The binder covers a helical surface of a DUF2059 domain-containing protein from Chitinophaga, where nonpolar residues lie among polar and positively charged side chains.

Target sequence: MKKILFFFAFFLGVHAVQAQASKAPLQDLSGVTTSIMSKLSAKLGLTEVQQPKLTTLVTNFLTQKEQILPLQDTNPTAYTKKLASMQHGLFGAFKRILQADQYTALEALKPPANDVTNVLSKLFY

Starting design, an 80-residue minibinder: DLSILLKIIYIIILIVKKYLKELEKYYKERGLEEEFYNLKQRIIEETVEEAVRVIEEVTGDDDADVAINNVILNTYFILG

Here is the predicted structure of the unmutated complex.
């Protein structure tokens, strides 16, 4: 705490966060998130404490993913690397919220790459 | 104050991004792209671990989960 506060004055004036290219959100972000959370809650046995934490996490991930979707067409290699990094963060955060058995169950829910009917593909792919 | 801490963490992430860009140039000029990719992943993980540790010290483990998860997602989004 105090170490961070001592450097506070050096960094107070630097706010680039407003420049996060706020793109149009997903057309049905809340509907997609609701579908994902219904499936995760049922399959993982999510507690009442875990549900809002995962809901926020999934919403934020999908919002960030929406921001990089144009990159898929213009630079597919960069898109793949960025998405892999973002998924590493997502699943790391899942691991913090979930118990070990719930996280193992989550990994087992990964759909095949060609499964267009499984809403969880939006997290894994 | 958690709000101030999160702003400081964001500034540090941007500083790390700048240095990663400089390191990328150095390694690319020497044909060491794969070595840079591995180094970058380690630096990102260390940045996340330190940010999480600092947040937990300020707020206690239970009350900071949303802030921690946002920092994790944002760090990998910004640096990855």
């Amino acid at each position: 705490m105090k170490k961070i506060l001592f450097f506070f004055a050096f960094f107070l004036g630097v706010h680039a966060v407003q420049a996060q290219a706020s793109k149009a959100p997903l057309q049905d972000l809340s509907g997609v998130t609701t579908s994902i959370m219904s499936k995760l809650s049922a399959k993982l046995g999510l507690t009442e404490v875990q549900q809002p934490k995962l809901t926020t996490l999934v919403t934020n991930f999908l919002t960030q993913k929406e921001q990089i979707l144009p990159l898929q067409d213009t630079n597919p290699t960069a898109y793949t690397k960025k998405l892999a990094s973002m998924q590493h963060g997502l699943f790391g955060a899942f691991k913090r919220i979930l118990q070990a058995d719930q996280y193992t169950a989550l990994e087992a829910l990964k759909p095949p790459a060609n499964d267009v009917t499984n809403v969880l593909s939006k997290l894994f792919y | 104050d958690l709000s101030i801490l999160l702003k400081i963490i964001y500034i540090i992430i941007l500083i790390v991004k700048k240095y990663l860009k400089e390191l990328e140039k150095y390694y690319k000029e020497r044909g060491l792209e794969e070595e840079f990719y591995n180094l970058k992943q380690r630096i990102i993980e260390e940045t996340v671990e330190e940010a999480v540790r600092v947040i937990e010290e300020v707020t206690g483990d239970d009350d900071a989960d949303v802030a921690i998860n946002n920092v994790i997602l944002n760090t990998y989004f910004i640096l990855g």

Most of the binder's starting contacts come from its third helix. All structures here, and all verdicts on whether a swap helps, harms or preserves binding, are computed rather than measured. Swaps are always in the binder, and each mutant is compared with the parent, the best design so far.

Problem: What does p.Ile15Leu + p.Ile72Met do to the starting design?

Solution: Predicted affinity is about the same. On helix 3, binder Ile72 rests against target Gly89 and Ala93, whereas methionine reaches target Gly92, Ala93 and Arg96. The pose shifts, apparently accommodating another nonpolar side chain. Binder position 15, on helix 1, has no steady contact either way. The parent stays.

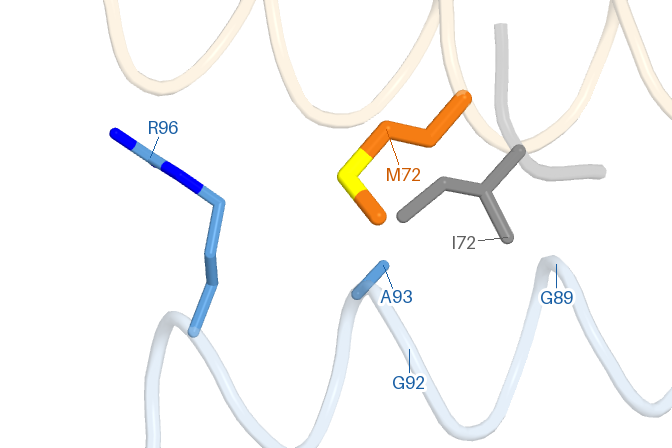
The p.Ile72Met swap, with the old side chain gray, the new one orange, and target Gly89, Gly92, Ala93 and Arg96 blue. The close-ups each come from a single predicted structure, whose polar contacts are dashed; the text goes by what most predictions agree on, which may be fewer bonds.

Problem: How does p.Leu5Ile + p.Asp65Trp fare?

Solution: There is little change in predicted affinity, so neither swap is kept. On helix 3, binder Asp65 forms a salt bridge with target Lys53. Tryptophan still lies against that lysine but cannot pair with its charge. A new contact between binder Asn69 and target Leu57 may compensate. Binder position 5 makes no steady contact.

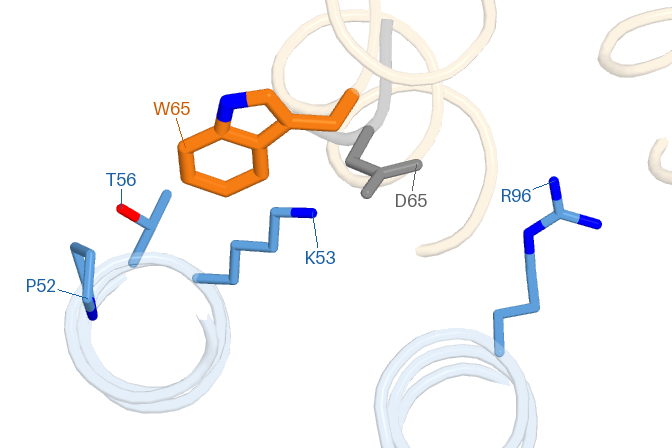
The p.Asp65Trp swap beside target Lys53, Thr56 and Arg96.

Problem: What follows from p.Lys7Gln + p.Ile78Asp + p.Gly80Glu?

Solution: Predicted affinity decreases sharply, and the mutant cannot be placed reliably. In the parent, binder Lys7 only grazes target His15, while binder Ile78 and Gly80, at the C-terminal end, graze target Lys82. Acids near a lysine might seem attractive, and these faint contacts do not explain the loss.

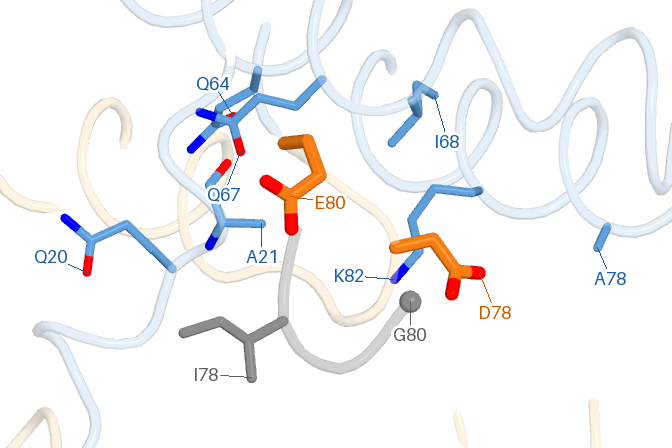
The p.Gly80Glu and p.Ile78Asp swaps laid onto the parent's pose, with target Gln64, Gln67 and Lys82.

Problem: What is the effect of p.Ile8Phe + p.Leu73Phe + p.Phe77Ile?

Solution: Predicted affinity decreases greatly, with no dependable pose. On helix 3, binder Leu73 nestles among target Leu57, Asn60, Phe61 and Leu90, and binder Phe77 covers target Gln64, Gln67, Ile68 and Met86. A ring may crowd the first site, and branched isoleucine may cover the second poorly. Binder Ile8 has no steady contact to lose.

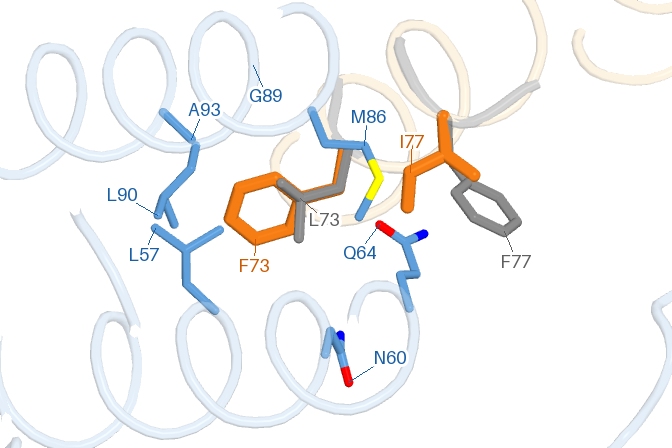
The p.Leu73Phe and p.Phe77Ile swaps laid onto the parent's pose, with target Leu57, Gln64, Met86 and Leu90.

Problem: How does p.Glu57Met + p.Asp65Met + p.Leu73Trp compare with the parent?

Solution: A large decrease in predicted affinity results, and the binder's placement is uncertain. Binder Glu57, on helix 2, has no steady contact, and an earlier mutant tolerates losing the charge of binder Asp65. Suspicion therefore falls on tryptophan, probably too bulky for the leucine's site.

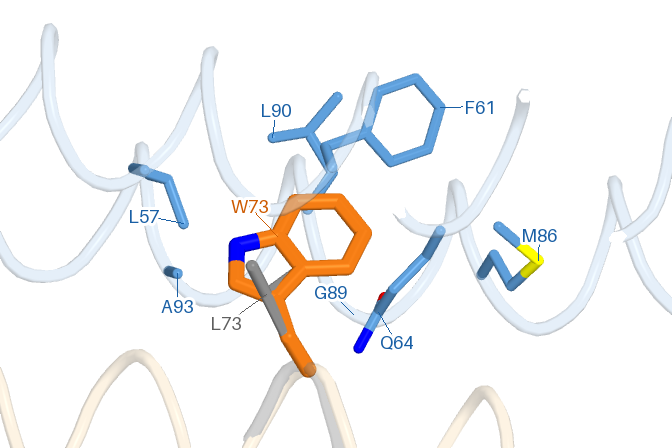
The p.Leu73Trp swap laid onto the parent's pose, among target Leu57, Phe61 and Leu90.

Problem: What happens with p.Ser3Lys + p.Lys18Tyr + p.Ile68Val?

Solution: Predicted affinity holds roughly steady, and the parent stays. Binder Ile68, on helix 3, leans on target Arg96, and valine preserves that contact with one carbon fewer. The swapped positions on helix 1 have no steady contact before or after.

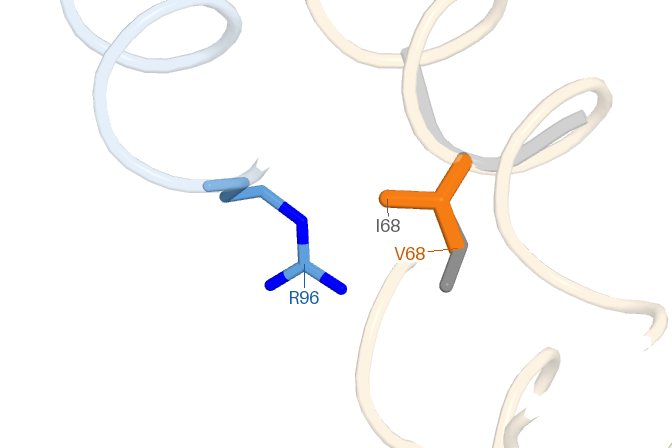
The p.Ile68Val swap beside target Arg96, with the parent laid onto the new pose.

Problem: What comes of p.Arg53Ala + p.Asn74Ser + p.Gly80Phe?

Solution: Predicted affinity decreases steeply. Binder Asn74, on helix 3, hydrogen-bonds to target Gln64, which the shorter serine hardly reaches. Binder Phe80 gains packing against target Lys81, Lys82 and Ser85, but the pose shifts and binder Tyr76 loses its backbone hydrogen bond with target Ser85. Binder position 53 has no steady contact. The added packing seems a poor trade for the polar bonds.

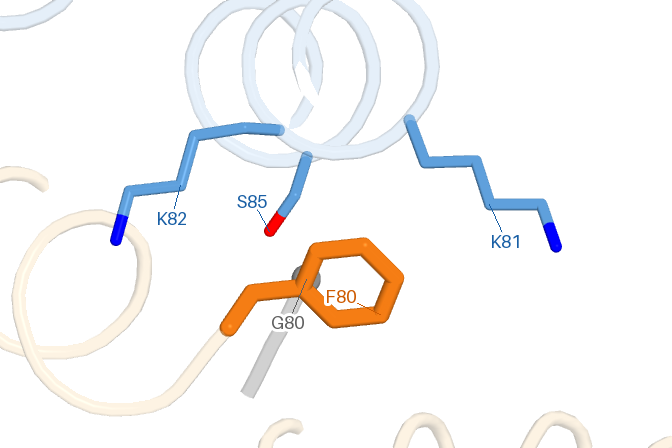
The p.Gly80Phe swap with target Lys81, Lys82 and Ser85.

Problem: How does p.Lys7Ala + p.Leu73Thr + p.Tyr76Glu perform?

Solution: Predicted affinity decreases. Binder Thr73, smaller and more polar than leucine, only skims target Leu57 and Leu90. Further along helix 3, binder Glu76 keeps tyrosine's contacts with target Ser85, His88 and Gly89 and adds hydrogen bonds, while binder position 7 stays marginal. An underfilled leucine site is a plausible cause.

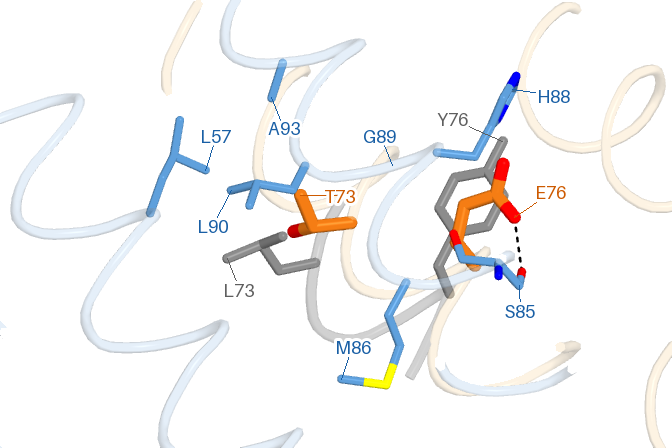
The p.Tyr76Glu and p.Leu73Thr swaps with target Leu57, Ser85, His88 and Leu90.

Problem: What does p.Glu45Arg + p.Ile72Lys do?

Solution: The mutant shows a large decrease in predicted affinity. Binder Lys72 keeps contact with target Ala93 but loses target Gly89. Since methionine is tolerated here, placing a charge against this nonpolar patch is a likelier problem than length. On helix 2, binder Arg45 also loses glutamate's faint contact with target His88.

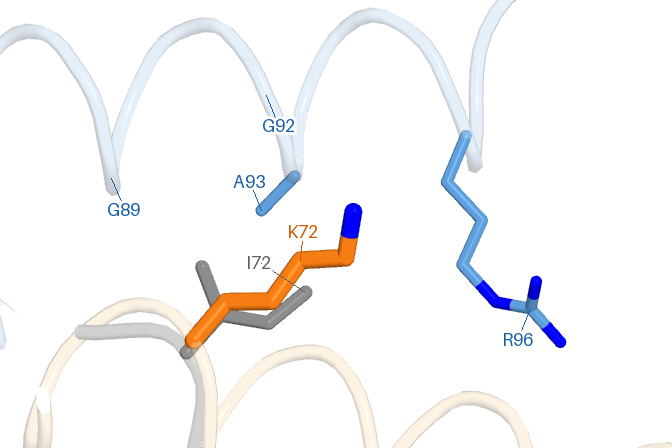
The p.Ile72Lys swap near target Gly89, Ala93 and Arg96.

Problem: Where does p.Val66Ser + p.Ile68Trp + p.Tyr76Thr stand against the parent?

Solution: Its predicted affinity decreases greatly. Binder Thr76 retains the backbone hydrogen bond with target Ser85 but loses tyrosine's packing against that serine and target His88. Binder Trp68 still meets target Arg96, and binder Ser66 loses valine's light touch on target Thr56. Both the missing ring and tryptophan's bulk could contribute.

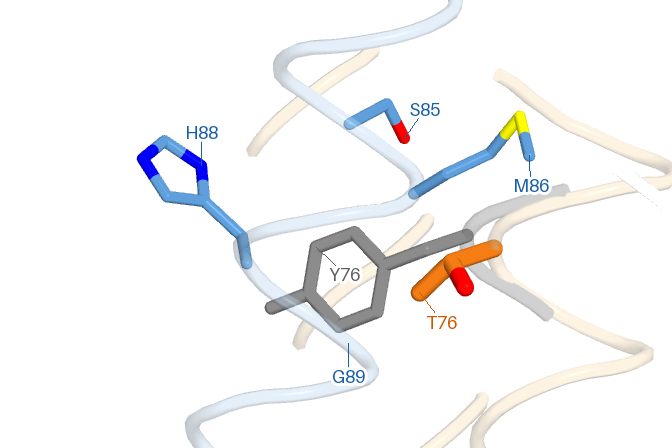
The p.Tyr76Thr swap with target Ser85, His88 and Gly89.

Problem: What results from p.Lys7Leu + p.Val52Tyr + p.Ile68Trp?

Solution: Predicted affinity decreases sharply. On helix 2, binder Tyr52 gains packing and a hydrogen bond with target Arg96, which binder Trp68 also contacts, but binder Glu56 loses its salt bridge to that arginine. Large rings may crowd this area. Binder Leu7 loses only lysine's glancing contact with target His15.

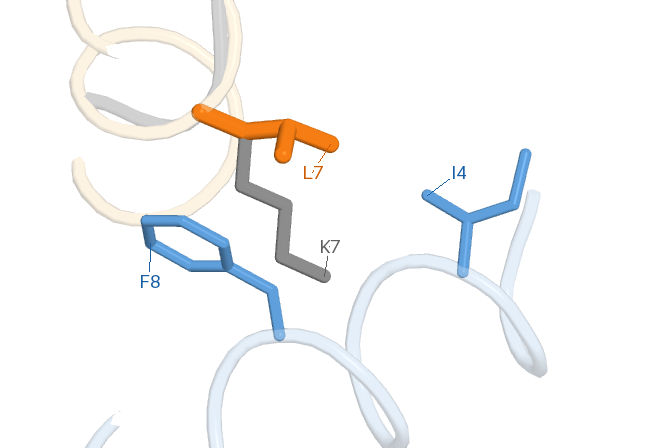
The p.Lys7Leu swap with target Ile4 and Phe8, the parent laid onto the new pose.

Problem: How does p.Asp61Gly + p.Asn69Asp + p.Phe77Tyr fare?

Solution: Predicted affinity increases, and this mutant becomes the parent. On helix 3, binder Asn69 only brushes the target, whereas aspartate packs against target Leu57 and Ile97 and forms a salt bridge with target Arg96. Binder Asp65 also pairs with that arginine as binder Glu56 lets go. Binder Tyr77 keeps a ring against target Gln64 and Met86, and binder loop position 61 makes no steady contact. The new charge pairing is an appealing explanation, though it is not isolated.

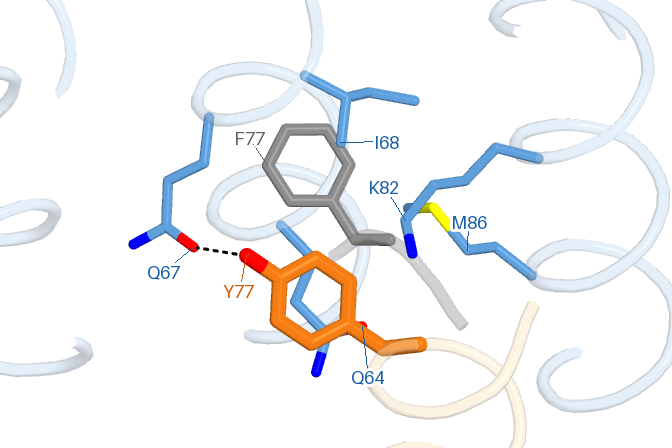
The p.Phe77Tyr swap with target Gln64, Lys82 and Met86.

Problem: What is the effect of p.Leu14Tyr + p.Ile44Lys?

Solution: Predicted affinity increases, so both swaps are carried forward. On helix 2, binder Ile44 scarcely reaches target Ser85, but lysine, longer and tipped with an amine, hydrogen-bonds to it. This may outweigh the contacts that binder Tyr77 loses with target Lys82. Binder position 14, on helix 1, has no steady contact either way.

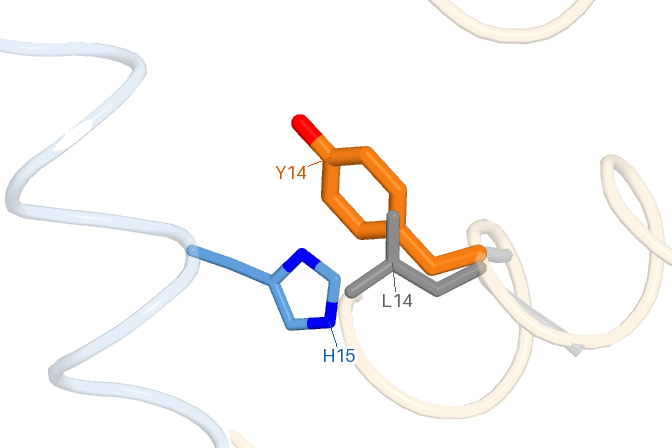
The p.Leu14Tyr swap with target His15, the parent laid onto the new pose.

Problem: What happens with p.Ile11Phe + p.Ile68Gly + p.Asn74Tyr?

Solution: A decrease in predicted affinity leaves the parent in place. Binder Gly68 has no side chain to lay against target Arg96, and glycine tends to loosen helices. Binder Tyr74 loses the hydrogen bond to target Gln64, and binder Asp65 loses its salt bridges. On helix 1, binder position 11 trades target Phe8 for target Leu12 and Gly13. Any of these changes could matter.

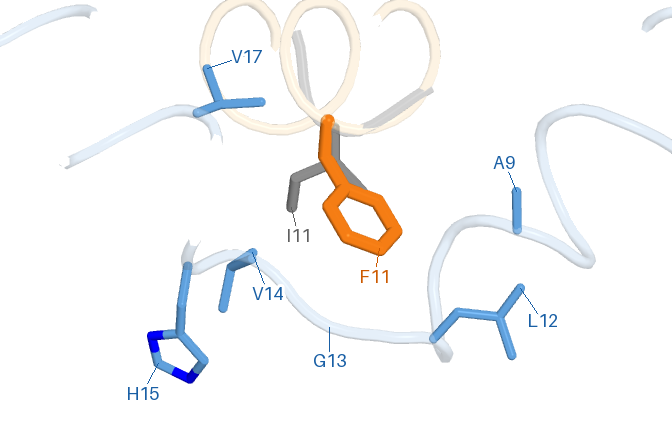
The p.Ile11Phe swap with target Leu12 and Gly13, the parent laid onto the new pose.

Problem: What comes of p.Tyr14Trp + p.Glu45Asp + p.Tyr77Phe?

Solution: Predicted affinity is essentially unchanged, and the swaps are not kept. Either ring at binder position 77 rests on target Gln64 and Met86, suggesting that the hydroxyl is dispensable. Binder position 45 still grazes target His88, and binder position 14 still lacks a steady contact.

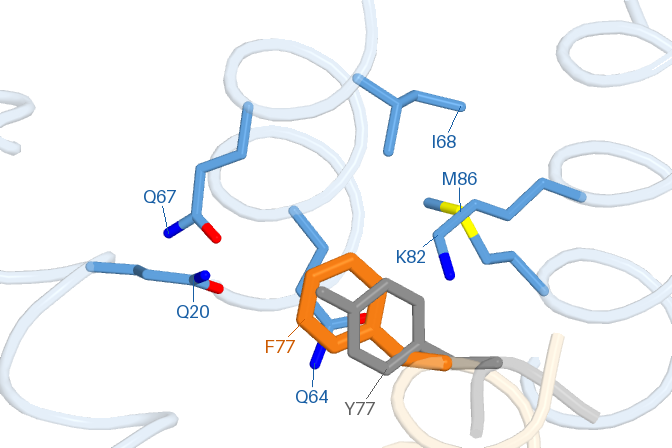
The p.Tyr77Phe swap beside target Gln64, Lys82 and Met86.

Problem: How does p.Ile11Val + p.Leu73Arg + p.Tyr77Arg perform?

Solution: Predicted affinity decreases greatly, and no reliable pose emerges. Arginines replace the binder residues that cover target Leu57, Phe61, Met86 and Leu90. Burying charges there is probably costly, more so than shortening binder Ile11 beside target Phe8.

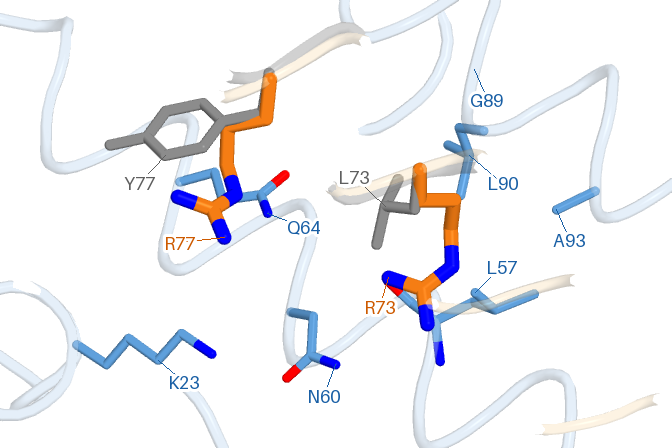
The p.Leu73Arg and p.Tyr77Arg swaps laid onto the parent's pose, with target Leu57, Gln64 and Leu90.

Problem: What follows from p.Tyr14Asn + p.Leu73Ser + p.Gly80Asp?

Solution: There is a steep decrease in predicted affinity, without a trustworthy pose. Small, polar serine probably cannot fill the space binder Leu73 occupies by target Leu57, Phe61 and Leu90. Binder Tyr14 has no steady contact and binder Gly80 only faint ones, though every mutant replacing that glycine also fares badly.

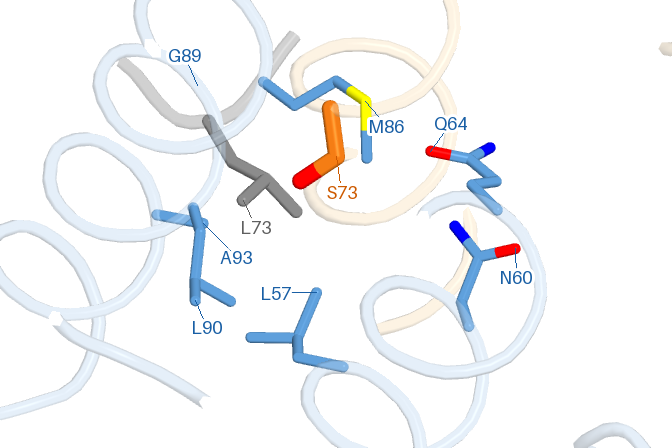
The p.Leu73Ser swap among target Leu57, Asn60 and Leu90.

Problem: What does p.Tyr10Lys + p.Asp69Asn do?

Solution: Predicted affinity decreases. Neutral binder Asn69 touches target Ala93 but loses the salt bridge to target Arg96 and the packing against target Leu57 and Ile97. Binder Asp65 also parts from the arginine. Binder position 10, on helix 1, has no steady contact in parent or mutant, which points to the lost aspartate as the likely cause.

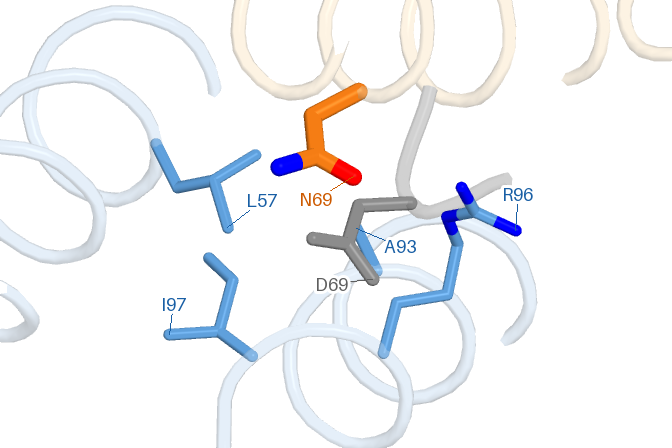
The p.Asp69Asn swap with target Leu57, Ala93, Arg96 and Ile97.

Problem: How does p.Lys18Glu + p.Ala51Met + p.Val66Asp compare with the parent?

Solution: Predicted affinity increases, and these swaps are kept. On helix 3, binder Val66 merely brushes target Lys53, whereas aspartate forms a salt bridge with it. Binder Asp65 releases that lysine and stays paired with target Arg96, so the acids may share the work better. Binder positions 18 and 51 make no steady contact, though indirect effects remain possible.

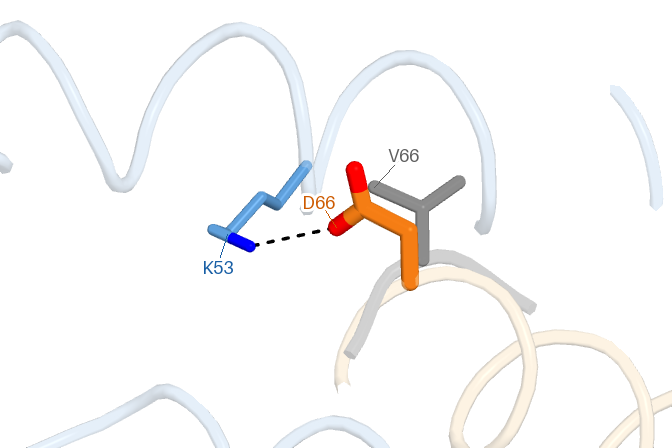
The p.Val66Asp swap beside target Lys53.

This mutant is the best design overall, with predicted affinity far above that of the start. It carries p.Leu14Tyr + p.Lys18Glu + p.Ile44Lys + p.Ala51Met + p.Asp61Gly + p.Val66Asp + p.Asn69Asp + p.Phe77Tyr.

Final sequence: DLSILLKIIYIIIYIVKEYLKELEKYYKERGLEEEFYNLKQRIKEETVEEMVRVIEEVTGGDDADDAIDNVILNTYYILG

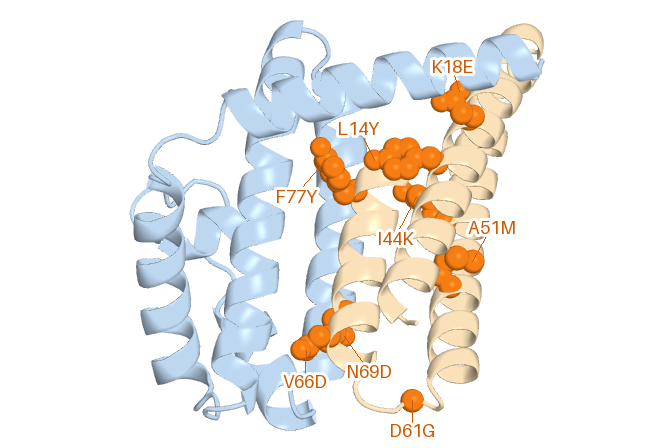
The final complex, with the target pale blue, the binder pale orange, and side chains that differ from the start as orange spheres.

Because swaps come in groups, the preferences of single positions are inferences. The predictions favor a binder whose third helix presents a closely fitted nonpolar face. That means leucine at 73 against target Leu57, Phe61 and Leu90, isoleucine or methionine at 72, and isoleucine or valine at 68. They also favor tyrosine at 76 against target His88 and Gly89, and phenylalanine or tyrosine at 77 against target Gln64 and Met86.

Around this face, they favor binder aspartates at 65 and 69 for target Arg96 and at 66 for target Lys53. Hydrogen bonds from binder Asn74 to target Gln64 and from binder Lys44 to target Ser85 complete the pattern. In the binder, they disfavor larger, polar or charged replacements for Leu73, lysine at 72, tryptophan or glycine at 68, loss of the rings at 76 and 77, and replacement of Asn74 or Gly80.